# An antibody Fv against 1-acyl-sn-glycerol-3-phosphate acyltransferase

The binder covers a patch formed by a charged helix, the end of a more hydrophobic helix and the loops around them. This surface belongs to a 1-acyl-sn-glycerol-3-phosphate acyltransferase from the bacterial candidate phyla. All structures and binding changes described here are computed predictions, not experimental observations.

Target sequence: MLYAILKVPAVAFMRLWLGLRVTGLEHVPATGPALIVSNHQSILDPPLIGGATPRQIFFLAKAELFRIPLFGRLIRALHARPVRREGSDPSALKTAARLLEEGKALLVFPEGTRSIDGRLGEAKPGIGMLAVVSGAPVIPAYISGTLESLPKGAIRPRRSQVSVRFGPALHFKALTGERRKERYRDAANEMMRAITQLKEQNDRQHR

Starting design: VH: QVQLQESGPGLVKPSETLSLTCTVSGFSVSNDRWHWVRQAPGKGLEWLGVIFFGGSTNYNTPFTSRLTISVDTSKNQFSLKLSSVTAADTAVYYCARLTISLPDHWGQGTLVTVSS VL: EIVLTQSPDFQSVTPKEKVTITCRASQSDDFSLHWYQQKPDQSPKLLIKHVSILESGIPSRFSGSGSGTDFTLTINSLEAEDAATYYCQQHLFTYTTFGQGTKLEIK

Here is the predicted structure of the unmutated complex.
Amino acid sequence: MLYAILKVPAVAFMRLWLGLRVTGLEHVPATGPALIVSNHQSILDPPLIGGATPRQIFFLAKAELFRIPLFGRLIRALHARPVRREGSDPSALKTAARLLEEGKALLVFPEGTRSIDGRLGEAKPGIGMLAVVSGAPVIPAYISGTLESLPKGAIRPRRSQVSVRFGPALHFKALTGERRKERYRDAANEMMRAITQLKEQNDRQHR
Amino acid sequence: QVQLQESGPGLVKPSETLSLTCTVSGFSVSNDRWHWVRQAPGKGLEWLGVIFFGGSTNYNTPFTSRLTISVDTSKNQFSLKLSSVTAADTAVYYCARLTISLPDHWGQGTLVTVSS
Amino acid sequence: EIVLTQSPDFQSVTPKEKVTITCRASQSDDFSLHWYQQKPDQSPKLLIKHVSILESGIPSRFSGSGSGTDFTLTINSLEAEDAATYYCQQHLFTYTTFGQGTKLEIK
Repeated sequence: MLYAILKVPAVAFMRLWLGLRVTGLEHVPATGPALIVSNHQSILDPPLIGGATPRQIFFLAKAELFRIPLFGRLIRALHARPVRREGSDPSALKTAARLLEEGKALLVFPEGTRSIDGRLGEAKPGIGMLAVVSGAPVIPAYISGTLESLPKGAIRPRRSQVSVRFGPALHFKALTGERRKERYRDAANEMMRAITQLKEQNDRQHR
Repeated sequence: QVQLQESGPGLVKPSETLSLTCTVSGFSVSNDRWHWVRQAPGKGLEWLGVIFFGGSTNYNTPFTSRLTISVDTSKNQFSLKLSSVTAADTAVYYCARLTISLPDHWGQGTLVTVSS
Repeated sequence: EIVLTQSPDFQSVTPKEKVTITCRASQSDDFSLHWYQQKPDQSPKLLIKHVSILESGIPSRFSGSGSGTDFTLTINSLEAEDAATYYCQQHLFTYTTFGQGTKLEIK
């Protein structure tokens, strides 16, 4: 209930102030588990993905944020879930696994942290493990414009043109045997390649 | 609550196909993971395979050529077919919902004997 | 290939004593190791999830510990009803494997 109520004004703000454009929404499954993988440029990125799709989107956030009075309750109601360290914490993988087992749509950032300069970094290995082991469809996404609107370290959003582009689902072959780490790395690399292709499509349209 | 119940013939002739169905109640079979595990008399548990999201399957290596797991969403069931059976396939067969973080669910098991 | 090796294969134990069962994994995975109890003619019953987390309704005399490749199930004060076969399991969402089992009997 609270998620849906807060989503309406948030989407209105995103469309009117940030100029939100969404493409490729047909690639996001209407039901069942989904692992949405995106570049990360701003604290605006999770609300933008949530506002871009009709699905309720879960995401992981630092546990420290949940200790802030009222704010911690708010982000939990908005489907944030606490982890001690993003991307490398065993509890982060456990939380992500549970959300996917419950059939939720989960947003993750393969890089593990926000980009300072807007360039795509290397994916963390845990994302590849989660994709391969879970068998969930992986939906690549590219977010643009949020670096200009609210870069890392800033506290007030600027007027901007933001966009979210979703790509076709990736499906990873189930793991067998002793090559698990290589499979995880290959899966993570394939996700980053898909996000890069979306960035290239976005850059061509905005030239 | 979630319940799993195996059904199917208790006797199968050698070289024929063993076919079992698991009926799921109290939970949807759609968009979840459904396992088959067997146990030969006096032996340990042996995982056979799983069907998961979108109809994808993963089978334990010895069974990849003989095993088929499928889902029937209209009947809220999933099933096992094991072809070309021998006496070595005599076992109690369990259907299960195996998880990492959520509660497990197991059927009661059904004995299938492979004999002439 | 993941292999779980349990020790011992069989143990005869006096009631009220402490019992320890070990499980060694060929590949490290603290995240997905679980313990099951199976009594004769019954389905396996989950005891412990994620190495050490007791399932609802399981007596507190059961505990699990370990990390890396070495894991232990402990029964601190054995009851007669604990006579069963115990399995460790390494479970990834789409792949699982079981140890060979440890049978406990009451002396």

Binder residues are marked HC (heavy chain) or LC (light chain), and unmarked residues are the target's. Numbering is sequential along each chain and follows no antibody scheme. Each step is compared with the working design, the best variant so far.

At the start, CDR-H3 lies along the charged helix, making backbone hydrogen bonds to target Arg98 and Glu101. CDR-H2 covers Pro33 and Gly135, while the light chain reaches Leu93, Lys94, Ser134 and Arg180.

## The light-chain loops and the CDR-H1 edge

Step 1 pairs HC N31L with LC F93L and is predicted to weaken binding. In the working design, HC Asn31 grazes target Thr31 and Gly32, and LC Phe93 rests against Ser134. The variant cannot be placed reliably on the target, so its contacts are unknown and neither edit can be singled out.

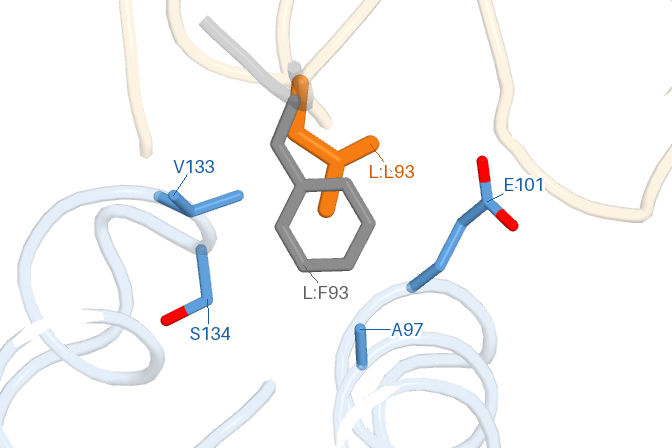
LC F93L near target Glu101, Val133 and Ser134, with the old side chain gray, the new one orange and target residues blue. These views use one predicted model apiece and draw its polar contacts as dashes; only those that persist from model to model count as bonds in the text.

In step 2, LC Q27Y is expected to reduce affinity. LC Gln27 sits at the fringe of target Gly177, Glu178 and Arg180. A rigid ring may suit this loop less well than a flexible amide, but there is no dependable model of the new complex to confirm it.

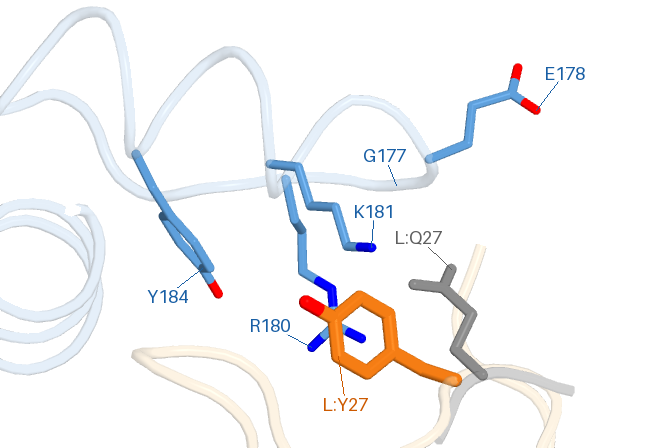
LC Q27Y, laid onto the earlier design's pose, near target Gly177, Glu178 and Arg180.

Step 3, HC N31S with HC D32E, is predicted to be damaging. The original residues make only glancing contacts, HC Asn31 with target Thr31 and Gly32, and HC Asp32 with Glu101. The variant's placement is uncertain, and these slight contacts do not explain the result.

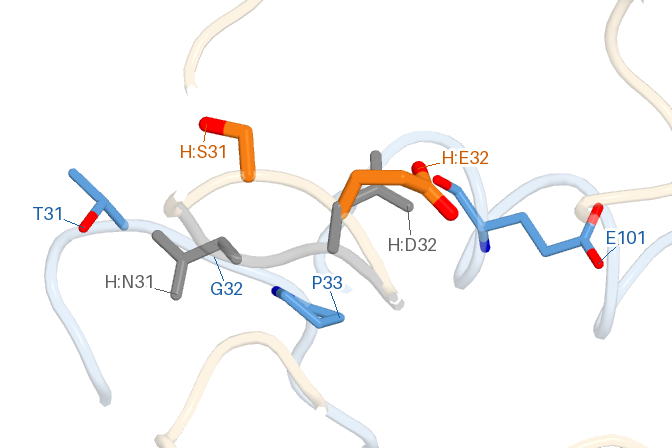
HC N31S and D32E, laid onto the earlier design's pose, near target Thr31, Gly32 and Glu101.

Step 4 combines LC I53T with LC F93M and is predicted to strengthen binding. Where LC Phe93 leaned on target Ser134, LC Met93 lies against both Glu101 and Ser134 and forms a main-chain hydrogen bond with Val133. LC Thr53 gives up a faint contact with Lys94. Elsewhere, packing is lost between HC Arg33 and Glu101 and between HC Phe53 and Gly135. Flexible methionine may fit better between the helices, although the edits are not tested separately. Both are carried forward.

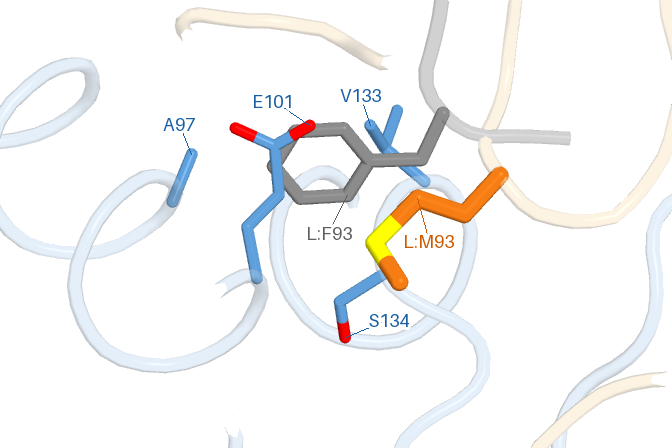
LC F93M with target Ala97, Glu101, Val133 and Ser134.

## The heavy-chain loops around Glu101

In step 5, HC N31S and HC F53Y together are predicted to weaken binding greatly. In the working design, HC Asn31 now hydrogen-bonds to target Thr31 and contacts Gly32, while HC Phe53 rests on Pro33. Serine may fall short of that bond, or the tyrosine hydroxyl may lack room. With no reliable placement for the variant, both ideas remain conjecture.

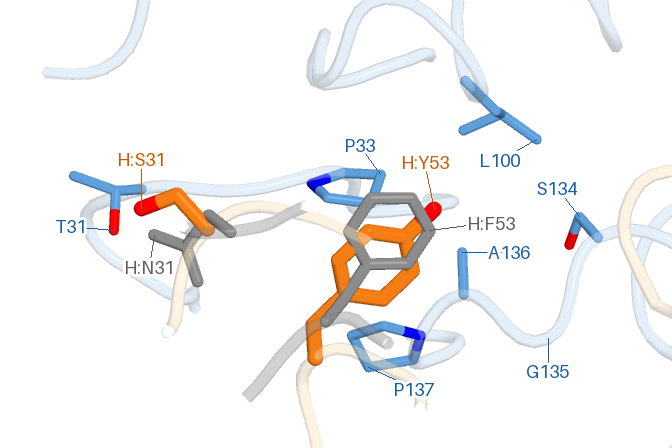
HC F53Y and N31S near target Thr31, Pro33 and Gly135.

Step 6, HC R33Y alone, is predicted to be highly advantageous. HC Arg33 hydrogen-bonded to the backbone of target Glu101. HC Tyr33 instead presses against Glu101 and Ser134 and bonds to the Ser134 backbone, so its ring and hydroxyl plausibly bridge the ends of the two helices. A nearby glutamate does not necessarily call for a positive partner.

Other contacts shift too. HC Asn58 meets Ala174, HC Thr99 meets Glu101, and LC Gln27 bonds to the Gly177 backbone, while HC Ile100 and HC Leu102 lose their packing against Glu101. The edit joins the working design.

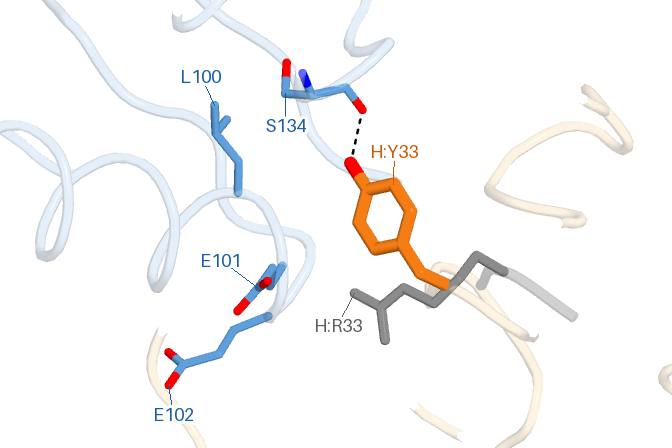
HC R33Y with target Leu100, Glu101, Glu102 and Ser134.

HC N58D, in step 7, is expected to reduce affinity. HC Asn58 contacts target Ala174 and bonds to the Leu175 backbone, whereas aspartate shifts by a residue, contacting Lys173 and bonding to the Ala174 backbone. HC Ile100 gains packing along the charged helix, but the light chain loses contacts with Met129, Leu175 and Gly177. Removing the amide's hydrogen-bond donor may be what displaces the binder.

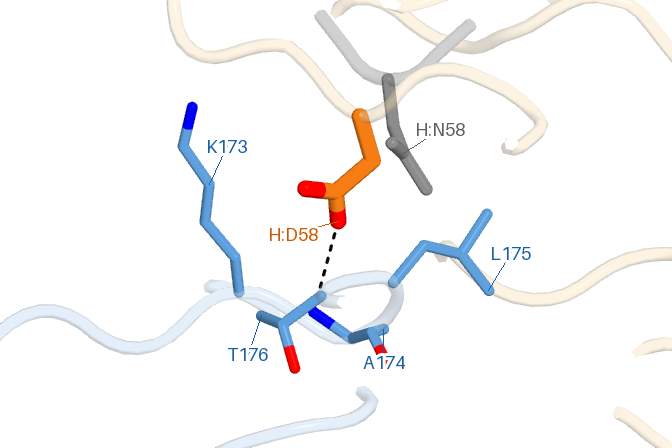
HC N58D beside target Lys173, Ala174 and Leu175.

Step 8 makes HC Y33M, which is predicted to be severely damaging. The tyrosine that spans target Glu101 and Ser134 is gone, and no trustworthy bound arrangement emerges. Methionine has neither a flat ring nor a hydroxyl, which suggests that hydrophobic bulk alone is insufficient here.

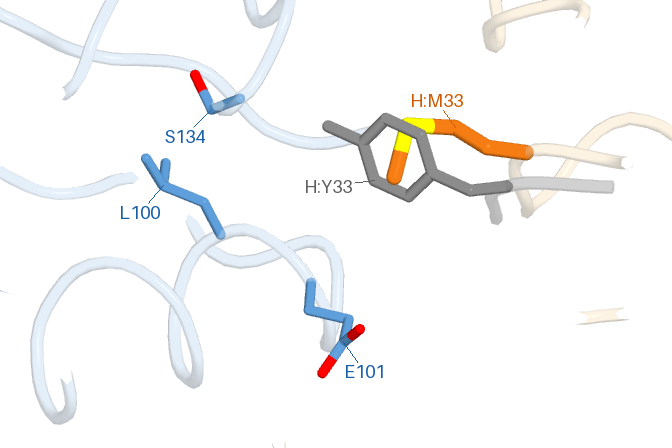
HC Y33M near target Leu100, Glu101 and Ser134.

In step 9, HC D32G with HC T99G is expected to enhance affinity. HC position 32 only skims target Glu101 before and after, and HC Gly99 keeps little of threonine's contact with it. The gains appear nearby, where HC Phe53 reaches Gly103 and HC Leu102 regains its packing against Glu101. The glycines may let the loops settle, and removing aspartate may ease repulsion from Glu101. Both edits are kept, with their separate contributions unknown.

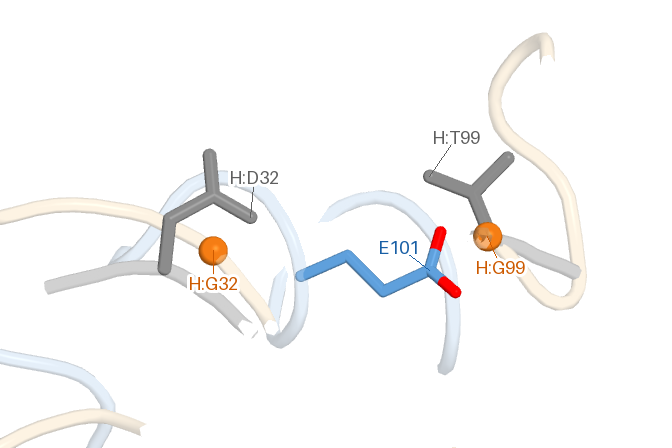
HC T99G and D32G around target Glu101.

## Side chains facing the helices and neighbouring loops

Step 10, HC I100L with LC D30G, is predicted to be tolerated, leaving binding about the same. HC Leu100 moves its packing from target Glu101 to Ala97 but retains the backbone hydrogen bond to Glu101, which may matter more than side-chain branching. LC position 30 has no lasting contact in either form. The working design stays as it is.

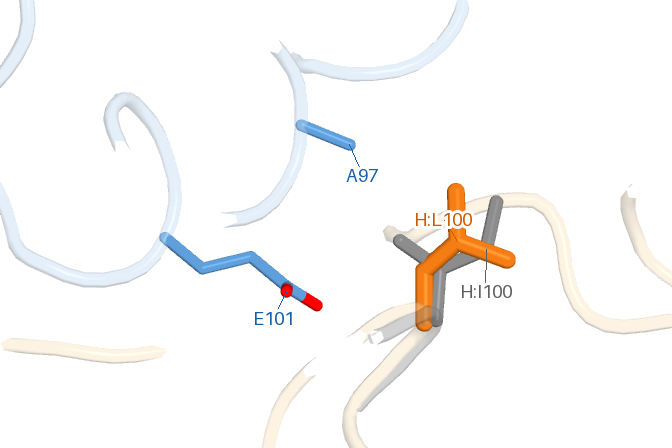
HC I100L with target Ala97 and Glu101.

Step 11 introduces HC Y33W and LC F31V, a pair predicted to weaken binding. HC Trp33 preserves tyrosine's contacts, including the bond to the target Ser134 backbone, and adds Leu100. LC Val31, however, loses phenylalanine's hold on Leu93, Lys94 and Met129. Light-chain contacts with Glu178 and Arg180 also lapse, and HC Phe53 trades Gly103 for Ala136. The vacated hydrophobic patch is a plausible cause, though the larger tryptophan could contribute.

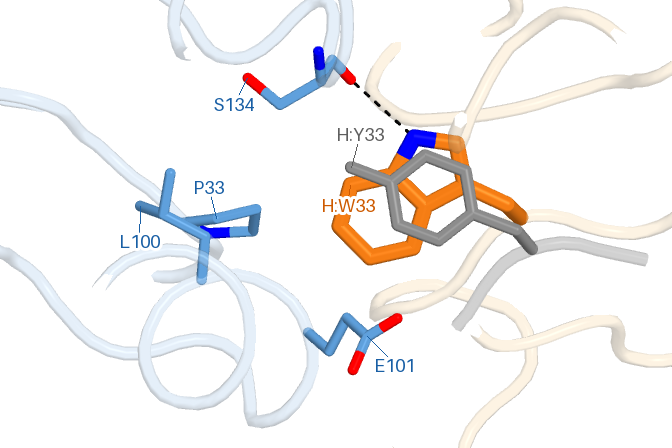
HC Y33W with target Pro33, Leu100, Glu101 and Ser134.

In step 12, HC F53N is expected to leave affinity essentially unchanged. HC Phe53 lies against target Pro33, Glu101 and Gly103, while asparagine hydrogen-bonds to the Gly135 backbone. LC Gln27 loses its bond to the Glu178 backbone. The new polar contact may offset these losses, but the edit is not adopted.

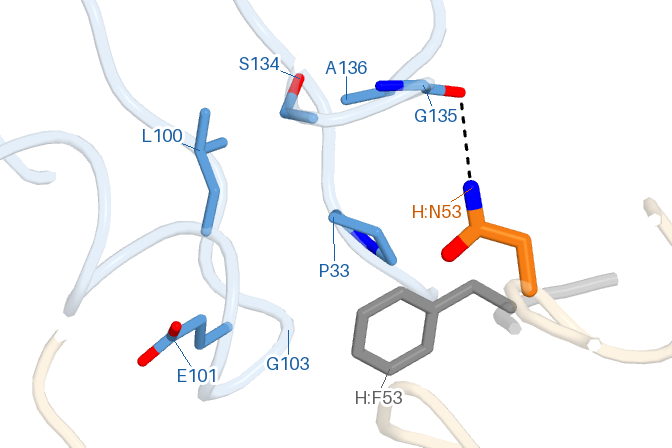
HC F53N among target Pro33, Glu101, Gly103 and Gly135.

HC S101W with LC M93Y, in step 13, is expected to reduce affinity sharply. HC Trp101 spreads over target Lys94, Arg98 and Glu101 and keeps the backbone bond to Glu101, but forfeits serine's bond to the Lys94 backbone. LC Tyr93 adds a hydrogen bond to Glu101 while losing methionine's contact with Ser134. LC Phe31 also leaves Leu93, and LC Gln27 releases Glu178. One or both rings may be too bulky to let the binder seat closely.

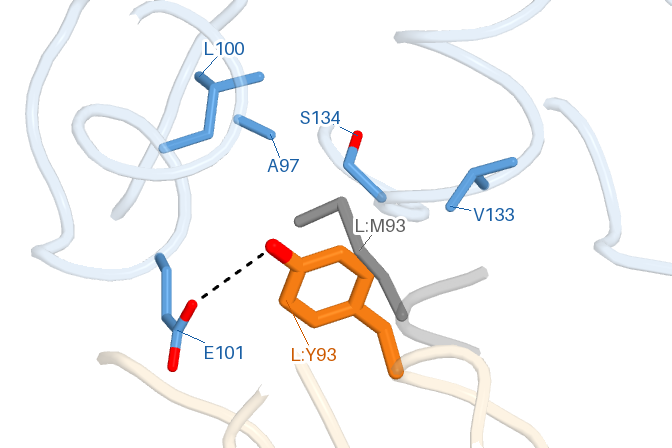
LC M93Y with target Glu101, Val133 and Ser134.

Step 14 combines HC F53L and LC D29I and is predicted to be damaging. HC Leu53 keeps only target Pro33 of the ring's partners and, unlike asparagine, offers no side-chain hydrogen bond in return. LC Ile29 loses aspartate's marginal contact with Arg180, and perhaps a charge attraction with it. LC Leu92 also parts from Leu175 and Arg180, and LC Gln27 from Glu178. Either edit could be responsible.

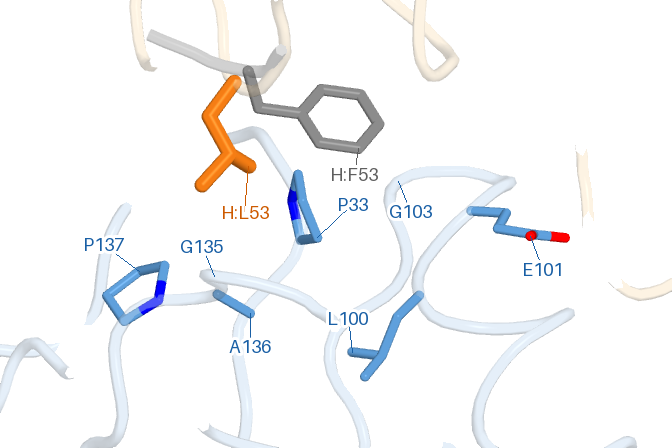
HC F53L near target Pro33, Glu101 and Gly103.

## Hydrogen bonds at the helix ends

In step 15, HC Y33D with LC T94S is predicted to weaken binding substantially. HC Tyr33 bonds to the backbone of target Ser134, and LC Thr94 to that of Val133. The variant has no convincing docked position. Since serine retains a hydroxyl, the likelier cause is exchanging the ring for a negative charge beside Glu101, though this step does not isolate it.

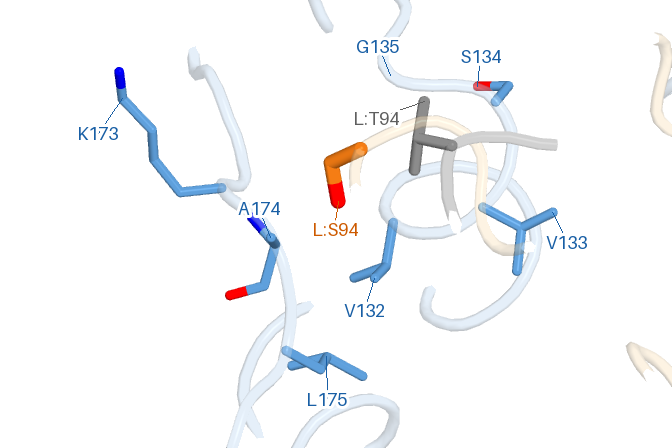
LC T94S near target Val133, Ser134, Gly135 and Ala174.

Step 16, HC G32H with HC L102S, is predicted to be tolerated, with no clear change. HC His32 turns a fleeting contact with target Glu101 into packing and a main-chain hydrogen bond. HC Ser102 still bonds to Glu101 but lacks leucine's packing against it and Arg98, and HC Ser101 loses its backbone bond to Glu101. Gains and losses appear to cancel, and neither edit is kept.

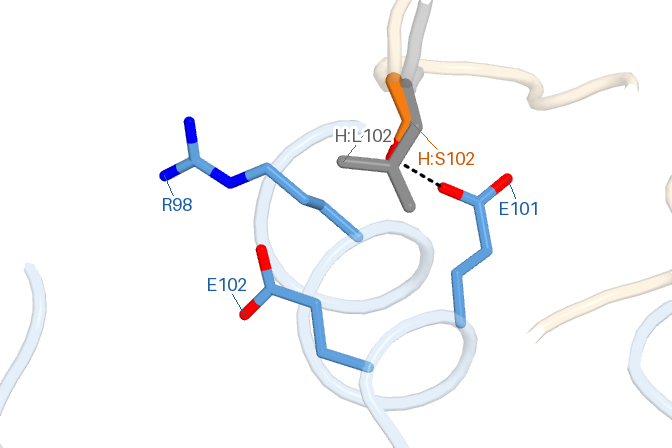
HC L102S with target Arg98, Glu101 and Glu102.

In step 17, LC T94L is expected to reduce affinity. LC Leu94 retains the main-chain hydrogen bond with target Val133 and adds packing against Val133, Ser134, Gly135 and Ala174, but cannot make threonine's side-chain bond to the Val133 backbone. HC Asn58 loses contact with Ala174, LC Leu92 with Leu175, and LC Gln27 with Glu178. The added hydrophobic surface seems not to repay the missing hydroxyl and disturbed neighbours, and the edit is dropped.

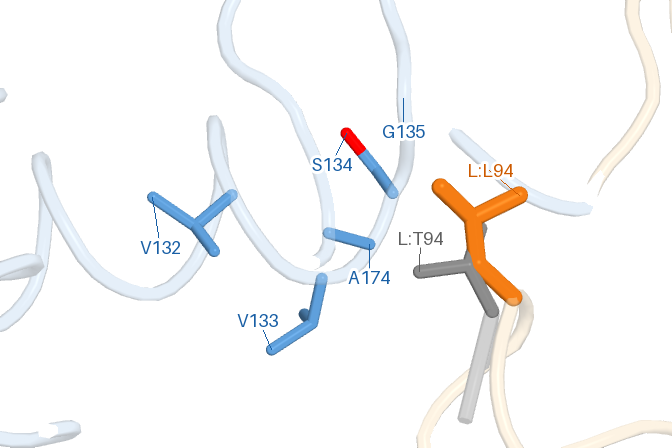
LC T94L with target Val133, Ser134, Gly135 and Ala174.

## The interface as a whole

The best design is the working design from step 9, carrying HC D32G, R33Y and T99G with LC I53T and F93M. It is predicted to bind far more strongly than the start, and its interface is modelled with confidence.

Final design: VH: QVQLQESGPGLVKPSETLSLTCTVSGFSVSNGYWHWVRQAPGKGLEWLGVIFFGGSTNYNTPFTSRLTISVDTSKNQFSLKLSSVTAADTAVYYCARLGISLPDHWGQGTLVTVSS VL: EIVLTQSPDFQSVTPKEKVTITCRASQSDDFSLHWYQQKPDQSPKLLIKHVSTLESGIPSRFSGSGSGTDFTLTINSLEAEDAATYYCQQHLMTYTTFGQGTKLEIK

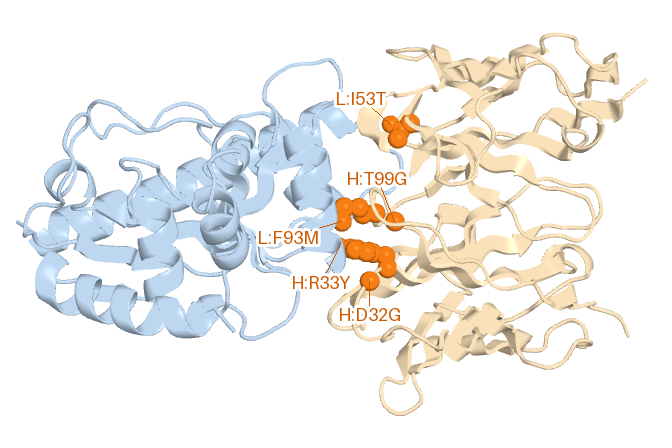
The whole final complex, with the target pale blue, the binder pale orange and side chains that differ from the start as orange spheres.

The predictions favor a binder that surrounds target Glu101 and hydrogen-bonds to the exposed backbone at Val133 and Ser134. The clearest preference is at HC position 33, where tyrosine, a ring with a hydrogen-bond donor, far outranks arginine or methionine. Single edits also support polar residues that reach the target backbone: HC Asn58, LC Gln27 and LC Thr94.

Paired edits point less firmly to flexible LC Met93 between the helices, aromatic LC Phe31 against Leu93 and Met129, and small HC Ser101 within the CDR-H3 stretch whose backbone grips Glu101. Glycines at HC positions 32 and 99 are favored together over the starting residues. HC position 53 accepts either phenylalanine's packing or asparagine's hydrogen bond.

The predictions argue against removing the ring at HC position 33, placing aspartate at HC position 58, crowding both HC position 101 and LC position 93 with large aromatics, and replacing the polar side chains at LC positions 27 and 94 with bulkier, more hydrophobic ones.